# Minibinder design against a Pseudomonadota restriction endonuclease

The target is a restriction endonuclease from Pseudomonadota, possibly a single domain of it.

Target sequence: MLPFVGTQQGGYDFEKWFYEALDYSDIQSRTPYKVDGRQIDGSLTIDGTTYLVELKFTKNQTGSEVIDSFKAKIDKMADNTMGIFVSMSGYSSQAIKEASGRRTTLLLLESSHLFTFLQGIESLKDIIRRSRRHVS

Starting binder: MKKFIKFLKSMSLSLLAISAHILTNFLEMMGISQEEVEKAMEEYKKKVKENGKPSREDLIELIKKLIEIYQKSKEEQ

Co-folded model of the target and the binder:
């Protein structure tokens, strides 16, 4: 999902921030790029697992439709591919339910996780590892 | 506190600047403590103007203030 659809200038700056934070944290990552006119999604890799990255920097909580769409994209990828969605304004209750399930392939992060990182309380890598342990 | 400042000092100037930018935008977007945010930004801009350039110390102090503003608003809710 391109940042300009749901967020304008804030989305672009947030994407730049997130990838710089990944690089600072020594997390292998690849920013979105174009090949032959096609947009290739950004990703990160931790402990041999590749995560597709989706970012949202808007006033509204991320709803279930957006989460469903992202899950469908993840399902089309290789078997060991998961997803990370980062929504600064958090998620609706229904979106959280949609991300939860029998086999969870999606991690949900929000502002509280990023503030924990910026305070130096927990590394971004450990935040992601902790989030994976708590999925249902 | 000492670990927090040391952590931020290890970041590049670019990452510090972008971090301050997204924190400011987030607080403005959510309507959190706008008077305090505006005051912090004016103080920062004044220091940049007086120094002729952004400094790491000024950015780190701004980030500290923005995080404190957010945490204070959260406790009052």
């Amino acid at each position: 999902m391109l940042p300009f659809v749901g967020t304008q200038q804030g989305g672009y700056d947030f994407e730049k921030w997130f990838y710089e934070a990944l690089d600072y944290s020594d997390i292998q990552s690849r920013t979105p790029y174009k090949v032959d006119g096609r947009q290739i999604d950004g990703s990160l890799t931790i402990d041999g697992t590749t995560y597709l990255v989706e970012l949202k920097f808007t006033k509204n909580q991320t709803g279930s439709e957006v989460i469903d769409s992202f899950k469908a994209k993840i399902d089309k990828m290789a078997d060991n591919t998961m997803g990370i969605f980062v929504s600064m304004s958090g998620y609706s209750s229904q979106a959280i339910k949609e991300a939860s399930g029998r086999r969870t392939t999606l991690l949900l992060l929000e502002s509280s996780h990023l503030f924990t990182f910026l305070q130096g309380i927990e590394s971004l890598k450990d935040i992601i590892r902790r989030s994976r342990r708590h999925v249902s | 506190m000492k670990k927090f400042i040391k952590f931020l000092k290890s970041m590049s100037l670019s990452l510090l600047a972008i971090s301050a930018h997204i924190l400011t935008n987030f607080l403005e977007m959510m309507g959190i403590s706008q008077e305090e945010v505006e005051k912090a930004m004016e103080e920062y801009k004044k220091k940049v103007k007086e120094n002729g350039k952004p400094s790491r110390e000024d950015l780190i102090e701004l980030i500290k203030k923005l995080i404190e503003i957010y945490q204070k608003s959260k406790e009052e809710q």

All structures and binding effects described here come from computation rather than measurement.

## Round 1: Ala17 and Ile18

With histidine in place of Ala17 and leucine in place of Ile18, both in helix 2, the binder is predicted to bind more tightly. His17 reaches target Met1, where alanine had no lasting contact. Leu18 keeps isoleucine's contacts with target Lys16 and Trp17 and adds Glu20, while binder Leu15 gains target Ala21. Either mutation could be responsible, and both enter the running best.

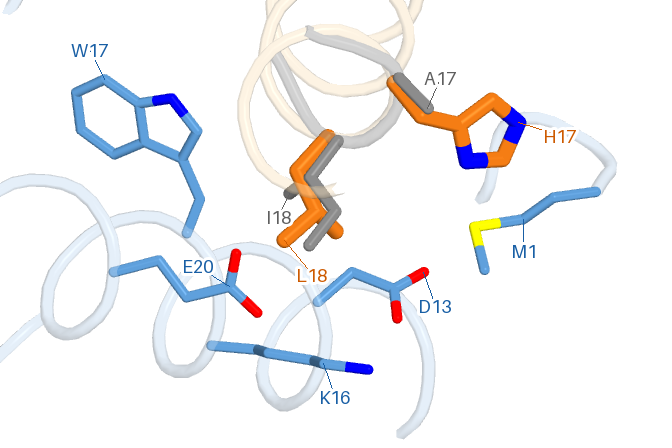
Leucine at 18 and histidine at 17 near target Met1, Lys16, Trp17 and Glu20, with old side chains gray, new ones orange and target residues blue. Only one of the repeated predictions is pictured each time, with dashes for its possible hydrogen bonds; only those that persist from model to model count as bonds in the text.

## Round 2: Leu23 and Asn25

Glutamate in place of Leu23 and lysine in place of Asn25, in helix 2, bring a large predicted loss. Glu23 still touches target Phe115 but trades Leu118 for a hydrogen bond to Gln119. Lys25 leaves target Val5 and Phe57 for Met88, and the binder shifts. Charge probably suits these nonpolar surfaces poorly, though the mutations' effects cannot be separated.

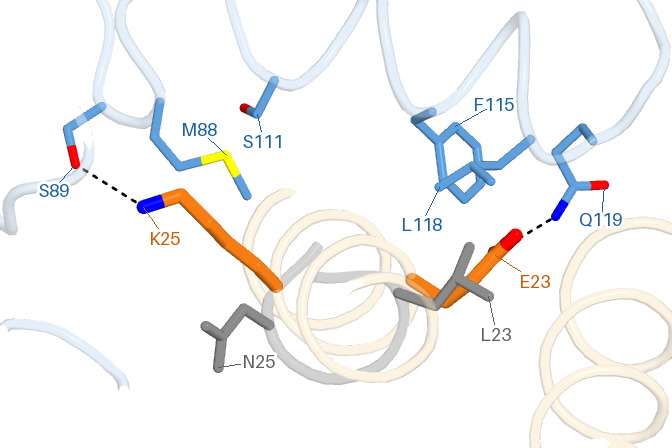
Lysine at 25 and glutamate at 23 near target Met88, Phe115 and Gln119, with the old binder overlaid on the new pose.

## Round 3: Leu8 and Phe26

Predicted binding is far weaker with glutamate in place of Leu8 in helix 1 and aspartate in place of Phe26 in helix 2. Position 8 only grazes the target in either form. Phe26 lies against target Phe57, Met88, Ser111 and Phe115, whereas aspartate offers just a hydrogen bond to Ser111, and the binder moves. Losing the ring from this largely hydrophobic patch is the likelier cause.

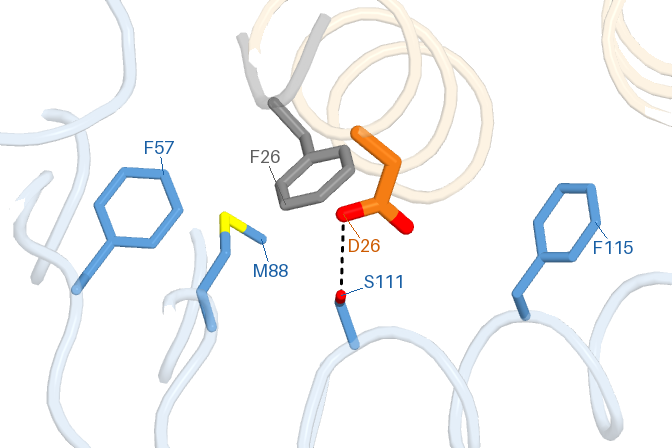
Aspartate in place of Phe26, with target Phe57, Met88, Ser111 and Phe115.

## Round 4: Phe4

Isoleucine in place of the binder's Phe4, in helix 1, increases predicted affinity. Both side chains rest against target Gln119, so the contacts do not explain the gain. Ile4 joins His17 and Leu18 in the running best.

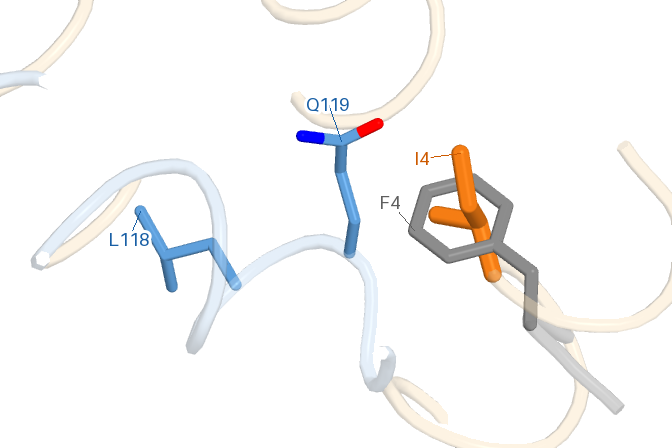
Isoleucine in place of binder Phe4, beside target Leu118 and Gln119.

## Round 5: Leu18 and Tyr70

The modelled interface deteriorates with methionine in place of Leu18 and isoleucine in place of Tyr70. Met18 retains target Lys16, Trp17 and Glu20 but loses Asp13, which binder His21 now engages. Ile70, in helix 4, touches target Phe115 as tyrosine does. However, binder Phe26 loses target Phe57 and binder Ile67 loses Phe115, suggesting looser hydrophobic packing from either mutation or both.

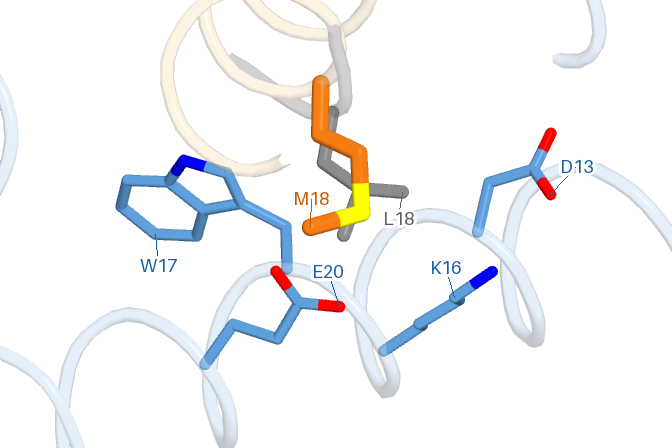
Methionine in place of Leu18, with target Asp13, Lys16, Trp17 and Glu20.

## Round 6: Met29

Lysine in place of Met29, in helix 2, sharply decreases predicted affinity. Methionine lies along the target loop of Phe57, Thr58 and Lys59. Lysine instead forms a salt bridge with target Glu110, in a different pose. An uncharged side chain may be needed to hold the helix against that loop.

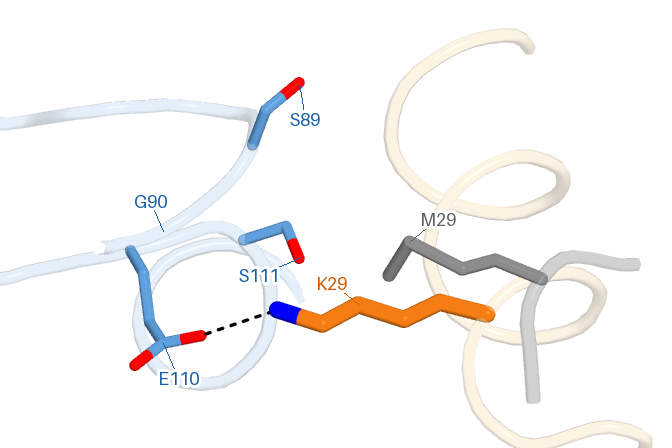
Lysine in place of Met29 near target Glu110 and Ser111, with the old binder overlaid on the new pose.

## Round 7: Lys45

Glutamate in place of Lys45, in helix 3, leaves predicted binding about the same. Neither residue contacts the target steadily, which probably explains why reversing the charge matters little. Binder His21 gains a hydrogen bond to target Asp13 without evident benefit, and the running best keeps Lys45.

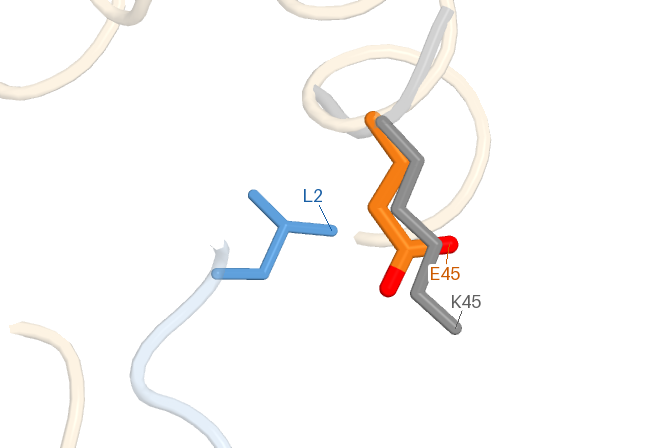
Glutamate in place of Lys45, with target Leu2.

## Round 8: Lys64

Predicted affinity is essentially unchanged by phenylalanine in place of Lys64, in helix 4. Like the lysine, the ring finds no lasting partner on the target, so its hydrophobic surface appears to go unused. The mutation is not kept.

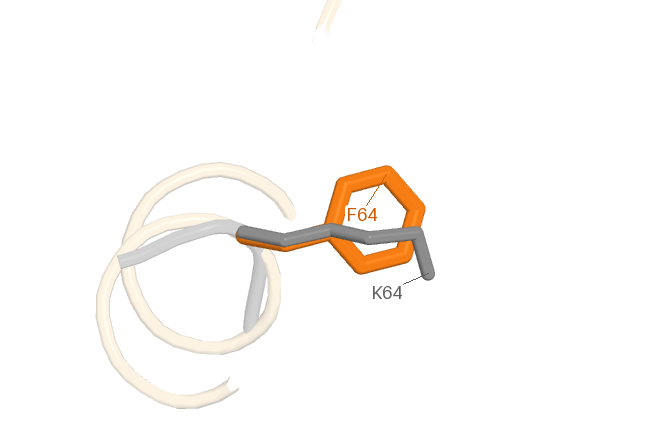
Phenylalanine in place of Lys64, with no target residue close enough to draw.

## Round 9: Leu15 and Leu18

With glutamine in place of Leu15 and isoleucine in place of Leu18, both in helix 2, the design is predicted to bind far more weakly. Gln15 gives up leucine's contacts with target Ala21 and Tyr24, touching Lys16 and hydrogen-bonding to Glu20. The binder slides, carrying Ile18 toward target Pro3, Phe14 and Phe57. Ile18 sits in the usual pose in the starting design, so suspicion falls more on the polar residue at 15.

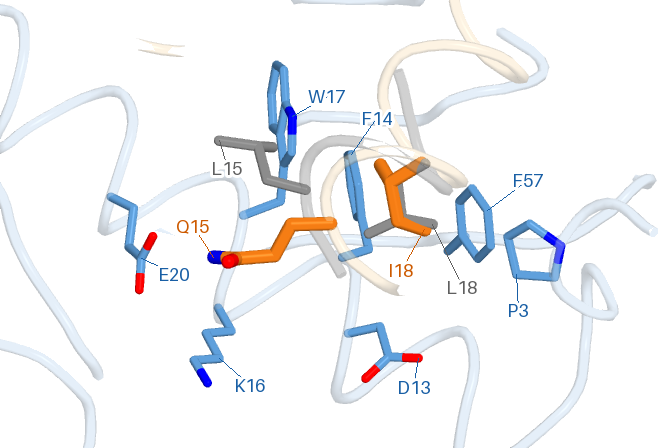
Isoleucine at 18 and glutamine at 15 near target Phe14, Lys16, Trp17 and Glu20, with the old binder overlaid on the new pose.

## Round 10: Leu23 and Asn25

Valine in place of Leu23 and histidine in place of Asn25 give no clear predicted change. The shorter Val23 keeps target Phe115 but misses Leu118. His25 keeps target Phe57, adds Phe4 and Val5, and hydrogen-bonds to the backbone of that Phe4. A loss and a gain may cancel, or both may be minor. Neither mutation is carried forward.

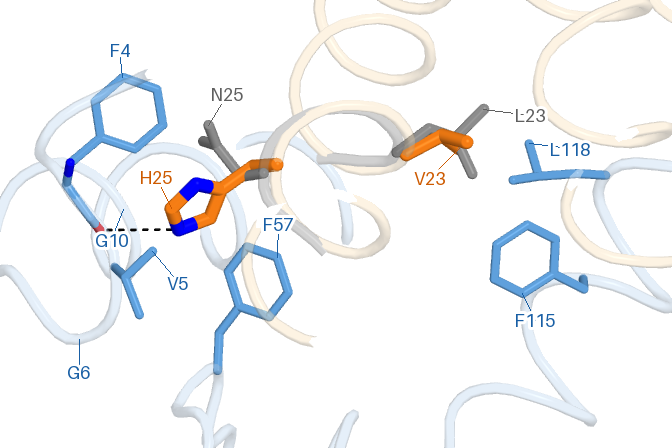
Histidine at 25 and valine at 23, with target Phe4, Val5, Phe57, Phe115 and Leu118.

## Round 11: Ser12

The modelled interface is about as good with glycine in place of Ser12, in the loop between helices 1 and 2. Serine only brushes target Glu20, so little seems to be lost with its side chain. New hydrogen bonds from binder Leu15's backbone to target Glu20 and from binder His21 to target Asp13 bring no evident advantage. Ser12 stays.

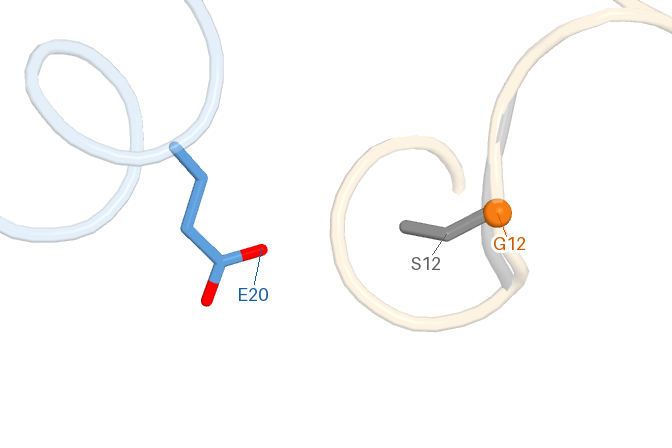
Glycine in place of Ser12, beside target Glu20.

## Round 12: Met29

A large predicted loss follows from glutamate in place of Met29. Glu29 abandons the target's Phe57 loop for a hydrogen bond to Ser111, and the binder shifts. Since lysine also fares badly, the cause is probably the loss of methionine's nonpolar packing, whatever the sign of the charge.

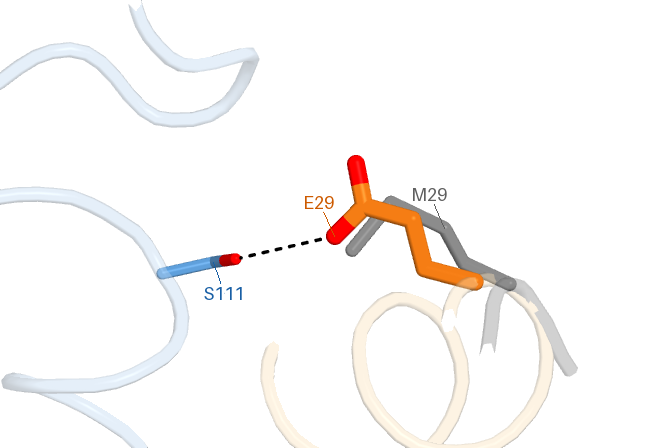
Glutamate in place of Met29 near target Ser111, with the old binder overlaid on the new pose.

## Round 13: Leu18

Methionine in place of Leu18, this time alone, makes predicted binding much weaker. Met18 keeps target Asp13 and Trp17 but leaves Lys16 and Glu20 for Gly10, Phe14 and Phe57. The binder slips, breaking the hydrogen bond from its Ser10 to target Tyr24. The longer, flexible side chain may favor another site, though it is unclear why the same mutation causes no such shift in round 5.

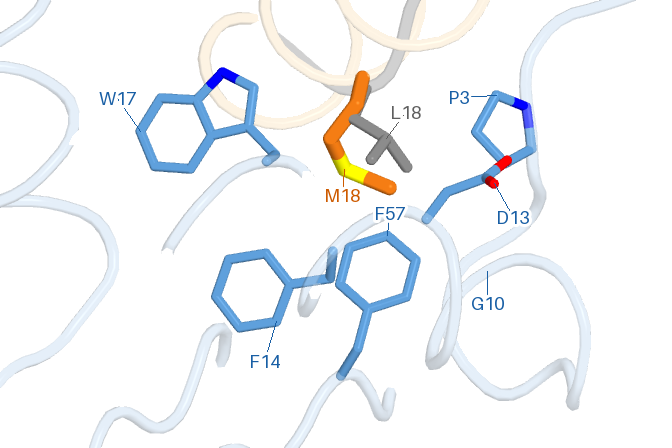
Methionine in place of Leu18 near target Gly10, Phe14, Trp17 and Phe57, with the old binder overlaid on the new pose.

## Round 14: Leu15 and Asn25

Predicted affinity decreases steeply with glutamine in place of Leu15 and histidine in place of Asn25. In a shifted pose, Gln15 touches target Trp17 and Glu20, losing Ala21 and Tyr24. His25 leaves target Phe57 and hydrogen-bonds to Ser89 and the Met88 backbone. His25 is tolerated in round 10, so this result, with round 9, implicates Gln15 without isolating it.

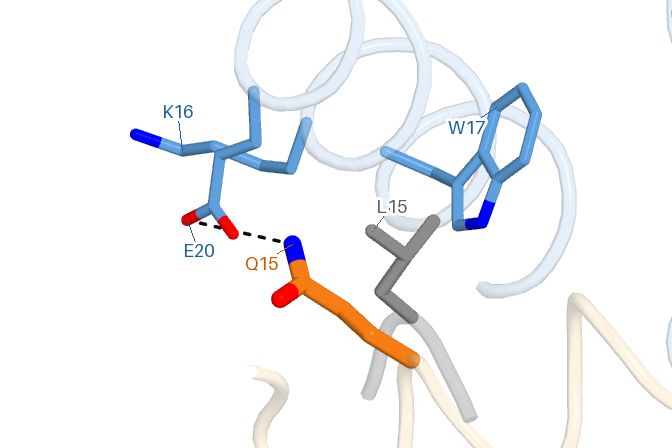
Glutamine in place of Leu15 near target Lys16, Trp17 and Glu20, with the old binder overlaid on the new pose.

## Round 15: Leu18

Asparagine in place of Leu18 has little effect on predicted affinity. Asn18 stays against target Trp17 and hydrogen-bonds to Glu20, perhaps offsetting its lost contacts with Asp13 and Lys16. Asparagine resembles leucine in length and branching, so shape may matter more than hydrophobicity among these charged neighbors. The running best retains Leu18.

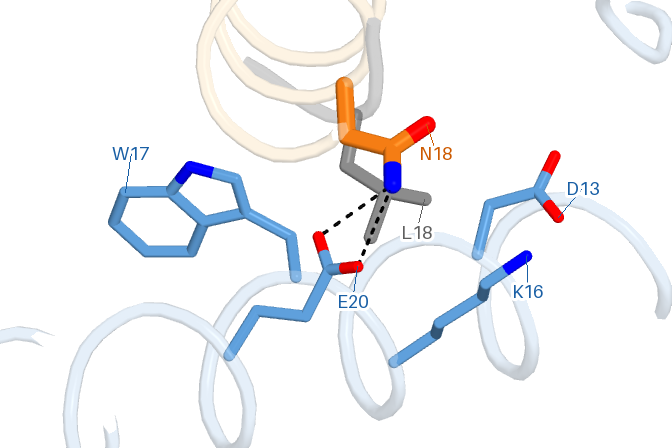
Asparagine in place of Leu18, with target Asp13, Lys16, Trp17 and Glu20.

## Round 16: Ser10 and Met30

Asparagine in place of Ser10 in helix 1 and tyrosine in place of Met30 in helix 2 make predicted binding weaker. Asn10 touches target Tyr24 without serine's hydrogen bond, which binder Phe7's backbone now supplies. Met30 only skims target Lys59 and Ser89, while Tyr30 hydrogen-bonds to Ser89 and the Lys59 backbone. These contacts do not explain the loss or assign it to either mutation.

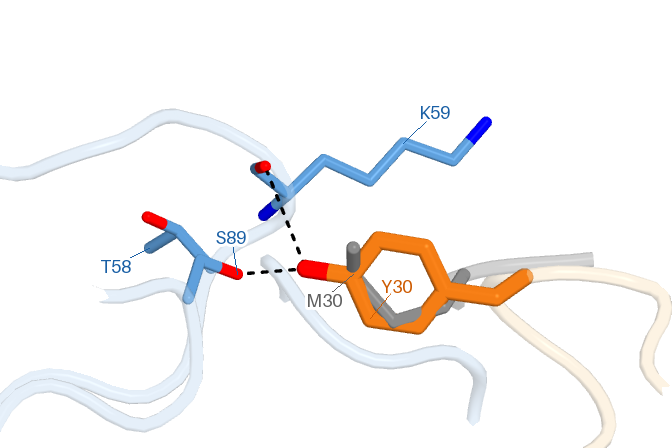
Tyrosine in place of Met30, with target Thr58, Lys59 and Ser89.

## The best design

The best design comes from round 4 and differs from the start by Ile4, His17 and Leu18. It is predicted to bind far more tightly than the starting binder, with a confidently modelled interface.

Final binder: MKKIIKFLKSMSLSLLHLSAHILTNFLEMMGISQEEVEKAMEEYKKKVKENGKPSREDLIELIKKLIEIYQKSKEEQ

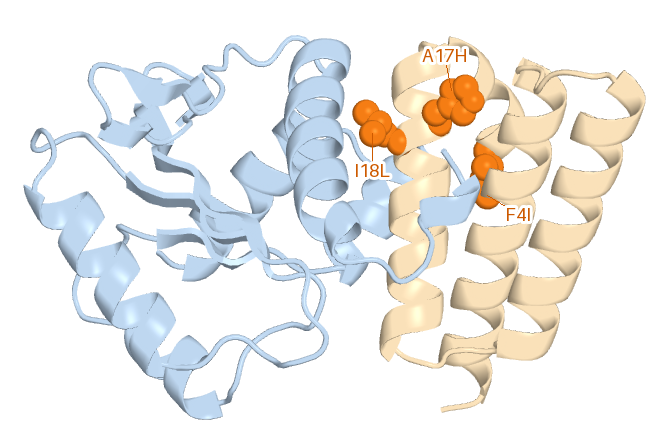
The final complex, with the target pale blue, the binder pale orange and side chains that differ from the start as orange spheres.

## What the predictions favor

The predictions favor a largely nonpolar face on binder helix 2. Met29 against the target's Phe57 loop has the most direct support, since either charge there is costly. Paired mutations also argue for leucine at 15 against target Ala21 and Tyr24, an aromatic ring at 26 among Phe57, Met88 and Phe115, and an aliphatic residue at 23 against Phe115. Position 18, beside target Trp17, suits leucine or asparagine, and position 25 appears to accept asparagine or histidine.

In helix 1, isoleucine is favored over phenylalanine at 4. The final model also relies on binder Phe7, Met11, Ile22, Ile67 and Tyr70 for packing, and on hydrogen bonds from binder Ser10, Ser14, Ser19 and Gln71 to target Tyr24, Glu20, Trp17 and Gln119, respectively. None of these is tested alone.

The predictions argue against methionine at 18 and against trading the nonpolar contacts at 15, 23, 26 or 29 for hydrogen bonds or salt bridges. Every design making that trade moves out of its pose and is predicted to bind far more weakly. The mutations tried at 12, 45 and 64, at or beyond the edge of the interface, offer no predicted gain.